# A helical minibinder against an Acholeplasmataceae leucine-rich repeat protein

Target sequence: MGLKYKATKDGITITGYDGKIIDLVIPDAIDGIPVVAIDDHAFKYCYSLKSIKFPNSITKIGNYAFFFCLDLEEIKLPMNLKSVGDYAFMNVSKVEYIVIPKSVEDVGVYSFAFHSIYGIMKKIFLERKRVPKGWKSWHFDNVFVYLKDRWEYDENGIPVVKWMNEEEAYSFLEENKRL

Starting binder sequence: GKRKVSKKERGKFIMALMNKLVSSGLSKEDAIEILEEHDDELDKVESYEELVALVKRLVEEYKNR

This is the structural model for those sequences.
């Protein structure tokens, strides 16, 4: 396995991958030690990465961790994730939406920022009914943001907007810009 | 003393560099290669004035390619 990692007091931190990787399943544990974090820069500029599956033991995704992962098509953030670092998912350009679990407390600068040259605006679905204190508009650049009461999972687990069109969703983003 | 670049400003300049390279006629793919090629240089500059100068230099260097 080309997966790179280090052991810490808190568990295993993934630091990267040696060689080309397209579809990655990060294990729950390595040598019986839980995988708890993705390190800073771990998959920075990993152009070949199309899919990744996170174990629910991960609580932290580091700065630049998936910076410019241009082929990444889907992201399901782990349900116990606490923090996302600066620039962590900046320009994951093929991803159409990201659901942010209610467990997430800290989001870094430009973590979910997408340049307009990559096409249509992305959708961010919050599992919270309110934007957490301290979250600012520059964390979520060039996206539509939906609070939990404005969307639901369909029967296949895909988030879908309810009761509103895109114009109404955009107005919620503007209301939350200056927190 | 030189004005220190903030994290917000660094993100903004990364976006602006991409925008300027593509608007100068480069493909998205070529602009991304330039960004990666100069990543260490961009990351190490801590002065706002030096980052502005670096972005201008990169745009000028590559705009006719």
């Amino acid at each position: 396995m080309g997966l790179k990692y280090k052991a810490t007091k808190d568990g295993i931190t993934i630091t990267g991958y040696d060689g080309k990787i397209i579809d990655l399943v990060i294990p729950d544990a390595i040598d019986g030690i839980p995988v708890v974090a993705i390190d800073d820069h771990a998959f920075k500029y990993c152009y070949s990465l199309k899919s990744i599956k996170f174990p629910n033991s991960i609580t932290k995704i580091g700065n630049y961790a998936f910076f410019f992962c241009l082929d990444l098509e889907e992201i399901k953030l782990p349900m116990n994730l606490k923090s996302v670092g600066d620039y962590a998912f900046m320009n994951v350009s093929k991803v159409e939406y990201i659901v942010i679990p209610k467990s997430v407390e800290d989001v870094g600068v430009y973590s979910f920022a997408f340049h307009s040259i990559y096409g249509i605006m992305k959708k961010i679905f919050l599992e919270r009914k309110r934007v957490p204190k301290g979250w600012k508009s520059w964390h979520f650049d060039n996206v539509f943001v939906y609070l939990k009461d404005r969307w639901e999972y369909d029967e296949n687990g895909i988030p879908v907007v309810k009761w509103m069109n895109e114009e109404e969703a955009y107005s919620f983003l503007e209301e939350n810009k200056r927190l | 003393g030189k004005r220190k670049v903030s994290k917000k400003e660094r993100g903004k300049f990364i976006m602006a560099l991409m925008n300027k390279l593509v608007s100068s006629g480069l493909s998205k793919e070529d602009a991304i290669e330039i960004l990666e090629e100069h990543d260490d240089e961009l990351d190490k500059v801590e002065s706002y004035e030096e980052l502005v100068a670096l972005v201008k230099r990169l745009v000028e260097e590559y705009k006719n390619r």

The target is a leucine-rich repeat domain-containing protein from Acholeplasmataceae, or possibly one domain of it. The site consists almost entirely of loops, where aromatic and aliphatic residues (Y45, Y47, F67, F68, L70, Y87, M90, I117) mix with polar ones (K44, D86, N91, S93, H115, D141).

The 65-residue binder meets this surface with two helices. The first presents K7, K8, I14, M15, M18 and N19, and the second presents K28, I32, L35, E36 and D39. Each mutant is compared with the baseline, the best design so far, which is initially the starting binder. All structures and outcomes here are computed predictions, untested by experiment.

## 1. K28→R and D39→M

With K28→R and D39→M, the mutant is a poorer predicted binder. In the baseline, binder K28 hydrogen-bonds to the backbone of target I117, while D39 forms a salt bridge with target K44 and a hydrogen bond with Y45. Methionine cannot supply that charge pairing, but the mutant cannot be placed reliably on the target, and either replacement could be responsible.

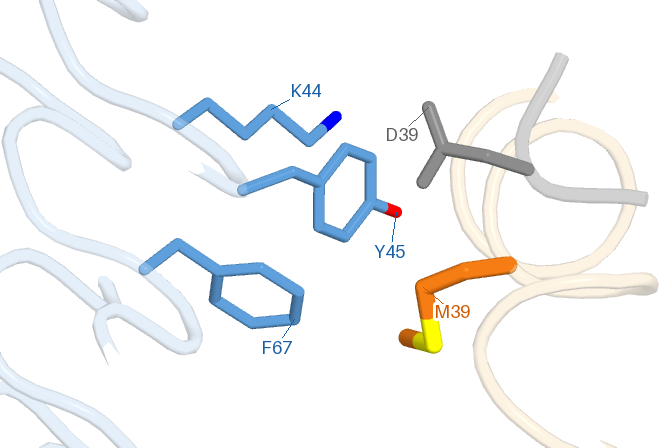
D39→M beside target K44, Y45 and F67, with the old side chain in gray, the new one in orange and target residues in blue. The close-ups each come from a single predicted structure, whose polar contacts are dashed; the text counts only contacts that most of the models share.

## 2. K7→M and V22→W

Combining K7→M with V22→W leaves the modelled interaction about the same. Binder position 7 loses its salt bridge to target D86, while W22 settles against target L70. Binder K28 also leaves target I117 and pairs with D71, close to the like-charged K94. Gains and losses may cancel, and neither replacement is kept.

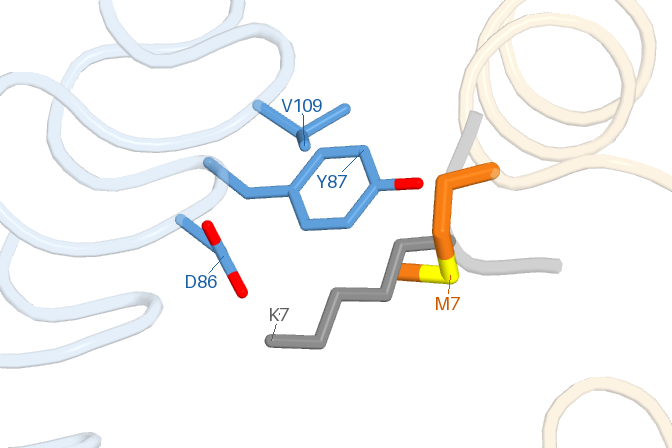
K7→M with target D86, Y87 and V109.

## 3. K12→Y and M15→N

The mutant carrying K12→Y and M15→N is predicted to bind about as well as the baseline. Binder position 12 only grazes the target with either side chain. N15 gives up methionine's packing against target Y110, A113 and F114, but touches F68 and hydrogen-bonds to N91, possibly an even exchange. The baseline stands.

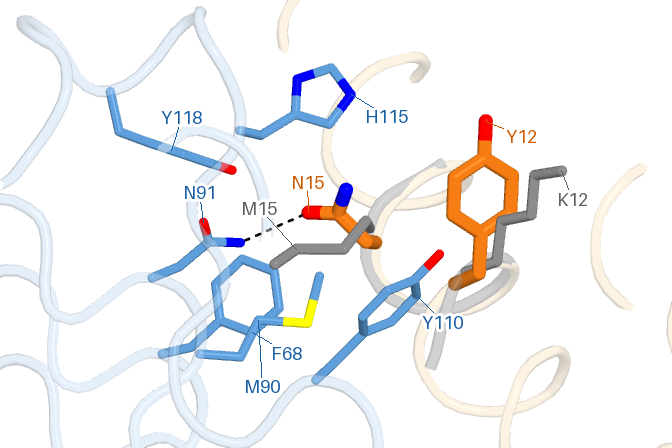
M15→N and K12→Y near target M90, N91, Y110 and H115, with the old binder overlaid on the new pose.

## 4. L26→V

L26→V makes no appreciable difference to predicted binding. This binder position lies in a loop, where neither side chain keeps a lasting contact with the target. Leucine is retained.

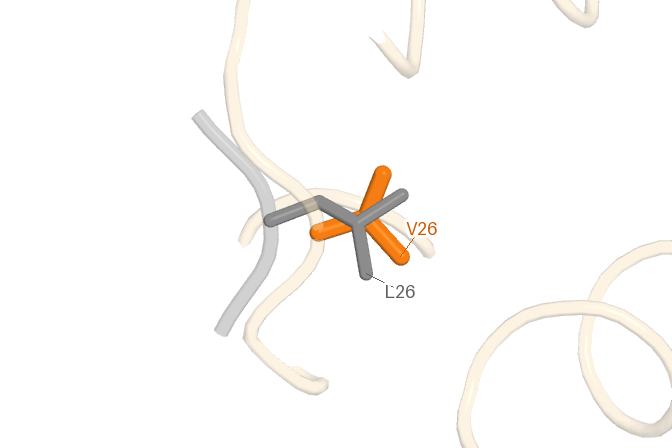
L26→V, with no target residue near enough to be drawn.

## 5. R10→E

After R10→E, the modelled interaction gets weaker. R10, on the binder's first helix, only brushes target Y64 and Y87, and the mutant has no dependable bound arrangement. Such light contacts do not explain the cost of reversing the charge.

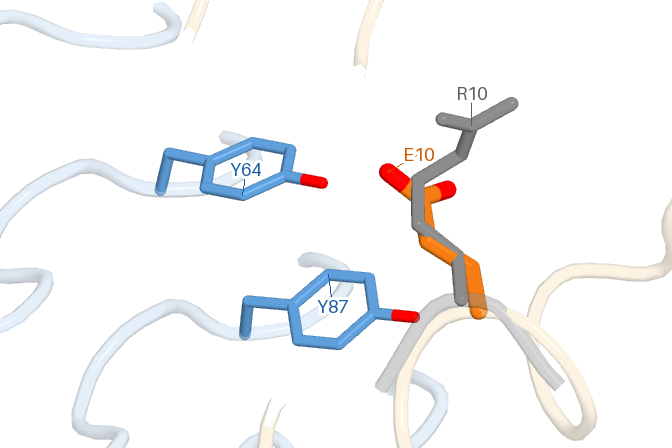
R10→E with target Y64 and Y87.

## 6. G11→S and I14→N

G11→S together with I14→N gives a poorer predicted binder. In the baseline, G11 lies close to target Y87, M90 and Y110, and I14 rests on target F67 and M90. Serine may crowd a close approach, or asparagine may suit the nonpolar patch badly. The mutant's placement is too uncertain to decide.

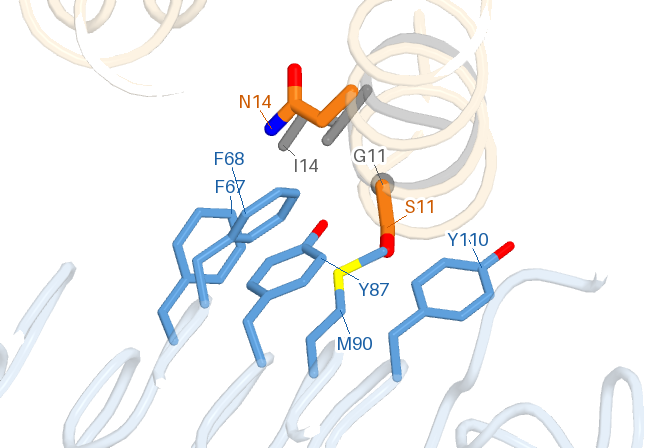
G11→S and I14→N among target F67, F68, Y87, M90 and Y110.

## 7. E36→D

The replacement E36→D weakens the modelled interaction. E36, on the binder's second helix, lies against target Y45 and Y47 and hydrogen-bonds to the latter. Aspartate keeps the charge but is a methylene shorter, so reach may matter, although there is no reliable mutant complex to confirm this.

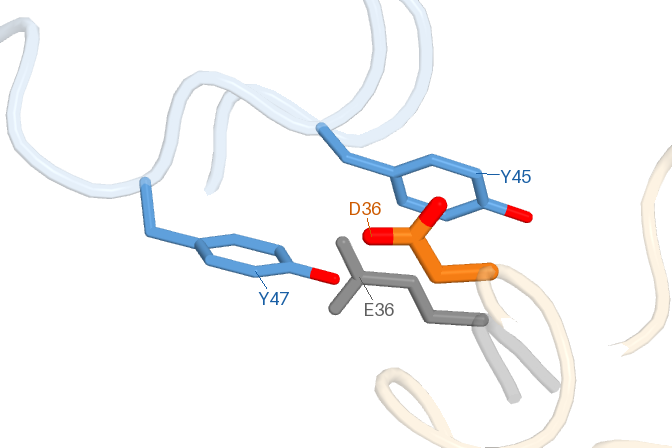
E36→D beside target Y45 and Y47.

## 8. M15→Q and K28→E

With M15→Q and K28→E, the mutant is a better predicted binder and becomes the baseline. Q15 keeps methionine's packing against target M90, Y110 and H115, and adds hydrogen bonds to N91, D141 and the backbone of F114. Glutamine appears to reach polar partners that the shorter asparagine of mutant 3 does not.

At binder position 28, the hydrogen bond to the target I117 backbone gives way to bonds with S93 and H115. Both replacements plausibly help, but their shares cannot be separated.

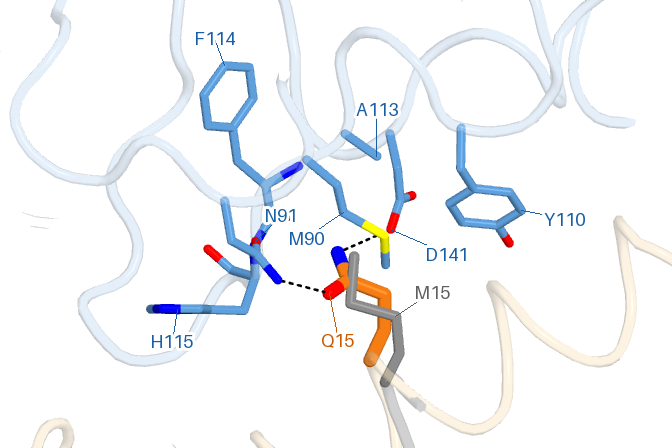
M15→Q among target M90, N91, Y110, F114, H115 and D141.

## 9. V22→H and D39→E

When V22→H and D39→E are added, the modelled interaction gets stronger, and both enter the baseline. H22 touches target I117 as valine does, and E39 preserves the salt bridge to target K44 and the hydrogen bond to Y45. The longer acid may reach these more comfortably, but the unchanged partners leave the source of the gain unclear.

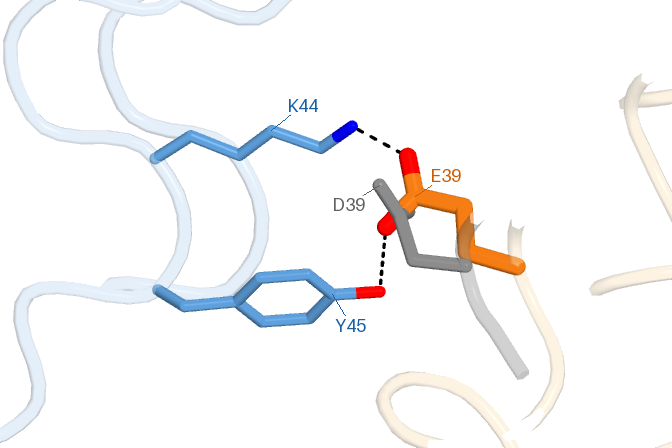
D39→E with target K44 and Y45.

## 10. I32→A

I32→A yields a far better predicted binder, which is the new baseline. Isoleucine at this second-helix position contacts target Y45, Y47, F68 and L70. Alanine touches only Y47 and F68, but gains a backbone hydrogen bond to Y47.

Its neighbours gain too: binder E28 now lies against target L70 and Y118, and binder E33 against target Y47. The likely reading is that a small side chain lets the helix seat more closely.

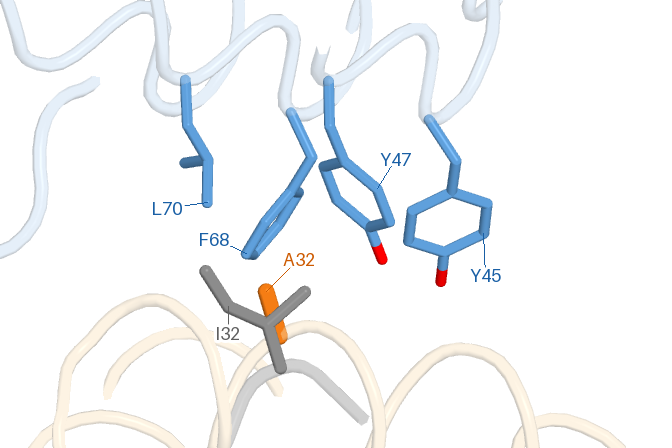
I32→A facing target Y45, Y47, F68 and L70.

## 11. K7→E and E28→H

The pair K7→E and E28→H makes a poorer predicted binder. E7 cannot form lysine's salt bridge with target D86. H28 keeps the hydrogen bond to target S93 but lacks glutamate's bonds to H115 and Y118. Since mutant 2 loses the same salt bridge without a net penalty, position 28 is a reasonable suspect, though an acid near target D86 could carry its own cost.

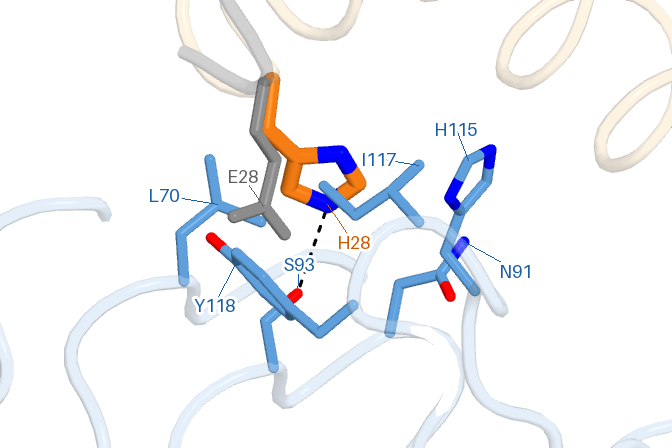
E28→H among target L70, S93, H115, I117 and Y118.

## 12. E33→R and E39→M

With E33→R and E39→M, the modelled interaction gets weaker. R33 still rests on target Y47. M39 loses the bonds to target K44 and Y45 and touches Y64 instead, while binder L35 parts from Y45. The contacts point to the missing carboxylate at position 39, without excluding an effect of the arginine.

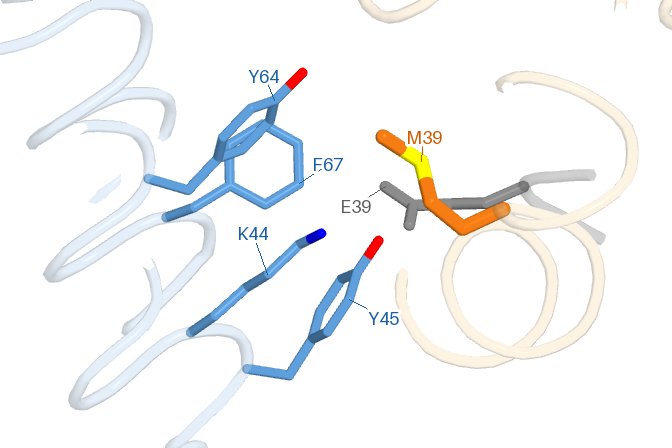
E39→M with target K44, Y45, Y64 and F67.

## 13. K12→L and L35→Y

The K12→L and L35→Y mutant is a far poorer predicted binder. Position 12 stays marginal, and Y35 meets the same target residues as leucine: Y45, F67 and F68. Elsewhere, binder Q15 loses its hydrogen bonds to target F114 and D141, and binder E29 approaches the like-charged target D71. The bulkier ring may shift the whole binder, although it is not tested alone.

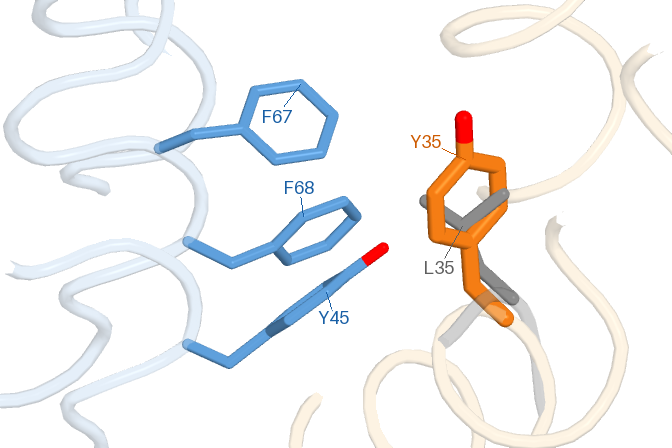
L35→Y against target Y45, F67 and F68.

## 14. A32→F

A32→F makes the modelled interaction much weaker. Phenylalanine adds a contact with target L70, but the backbone hydrogen bond to Y47 disappears. Binder E28 loses its hold on target L70 and S93, and binder Q15 no longer rests on target H115. Bulk here seems to prop the helix away from its other partners.

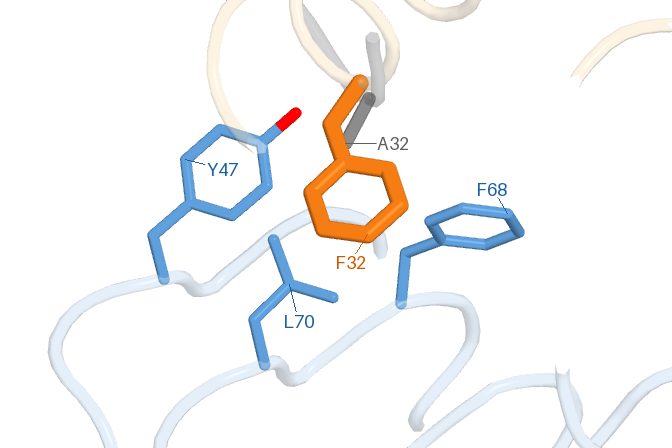
A32→F facing target Y47, F68 and L70.

## 15. E33→L

Following E33→L, predicted binding is essentially unchanged, and the baseline keeps its glutamate. Both side chains lie against target Y47, which suggests that this contact does not need a negative charge.

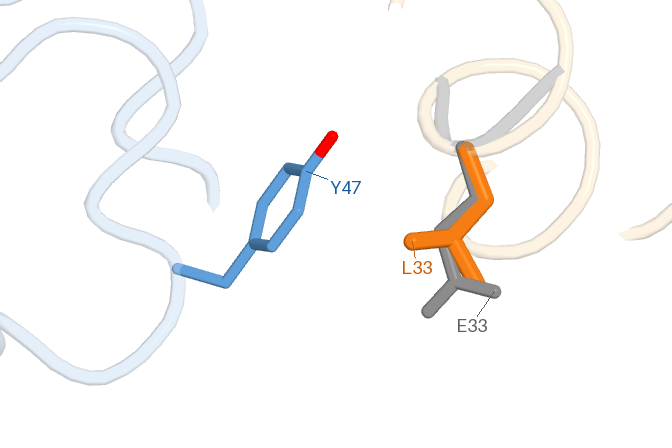
E33→L beside target Y47.

## 16. Q15→M and A32→I

Restoring the starting residues through Q15→M and A32→I produces a much poorer predicted binder. M15 lacks the hydrogen bonds to target N91, D141 and F114. I32 touches target L70 and loses the backbone bond to Y47, while binder E28 loses its packing against L70 and its bonds to target S93 and H115. The resemblance to mutant 14 implicates bulk at position 32, though methionine may contribute.

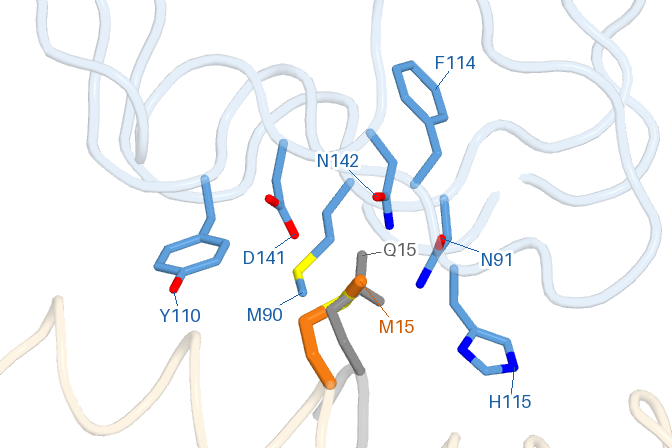
Q15→M among target M90, N91, Y110, F114, H115 and D141.

## 17. H22→F and E39→Q

H22→F combined with E39→Q weakens the modelled interaction. F22 keeps contact with target I117 and extends to Y118. Q39 still hydrogen-bonds to target Y45 but forms no salt bridge with K44, and binder R10 loses a hydrogen bond to target Y64. Because glutamine nearly matches glutamate in shape, the lost charge is a plausible cause, although the phenylalanine cannot be ruled out.

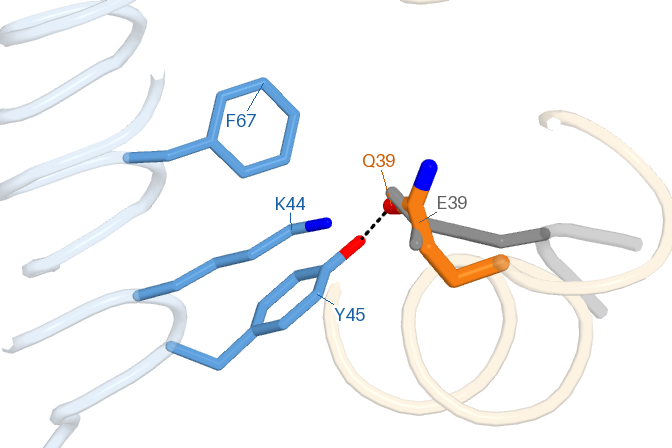
E39→Q with target K44, Y45 and F67.

## The final design and what the target favors

The best design is mutant 10, which carries M15→Q, V22→H, K28→E, I32→A and D39→E. It is a far better predicted binder than the starting design, and its interface is modelled with confidence.

Final binder sequence: GKRKVSKKERGKFIQALMNKLHSSGLSEEDAAEILEEHEDELDKVESYEELVALVKRLVEEYKNR

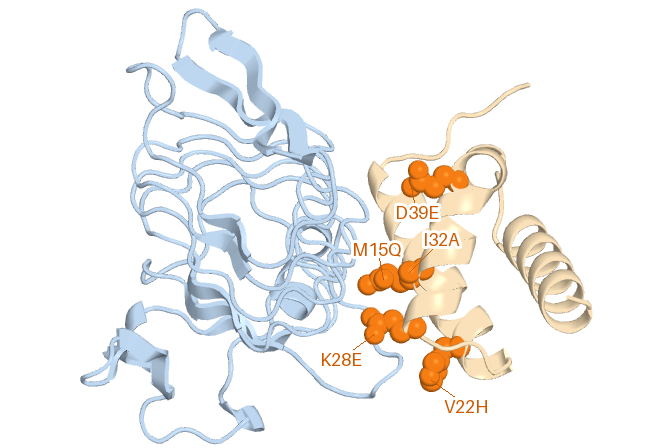
The final complex, with the target in pale blue, the binder in pale orange and the side chains that differ from the start as orange spheres.

The predictions most clearly favor a small side chain at binder position 32, opposite target Y47 and F68. Alanine does far better than isoleucine or phenylalanine, even though they touch more of the target. Nonpolar I14, M18 and L35 on the binder cover the adjoining patch around target F67 and F68.

Around that patch, the predictions favor polar side chains with enough reach: Q15 for target N91, D141 and the F114 backbone, E28 for target S93, H115 and Y118, E36 for target Y47, and an acid at position 39 for target K44 and Y45. Apart from E36, these preferences rest on paired replacements, as does the choice of H22 against target I117. Binder positions 26 and 33 tolerate valine and leucine, respectively.

The changes to avoid, according to the models, are bulk at position 32, a shorter acid at 36 and charge reversal at 10. With less certainty, they also disfavor tyrosine at 35, a neutral residue at 39 and the combination of serine at 11 with asparagine at 14.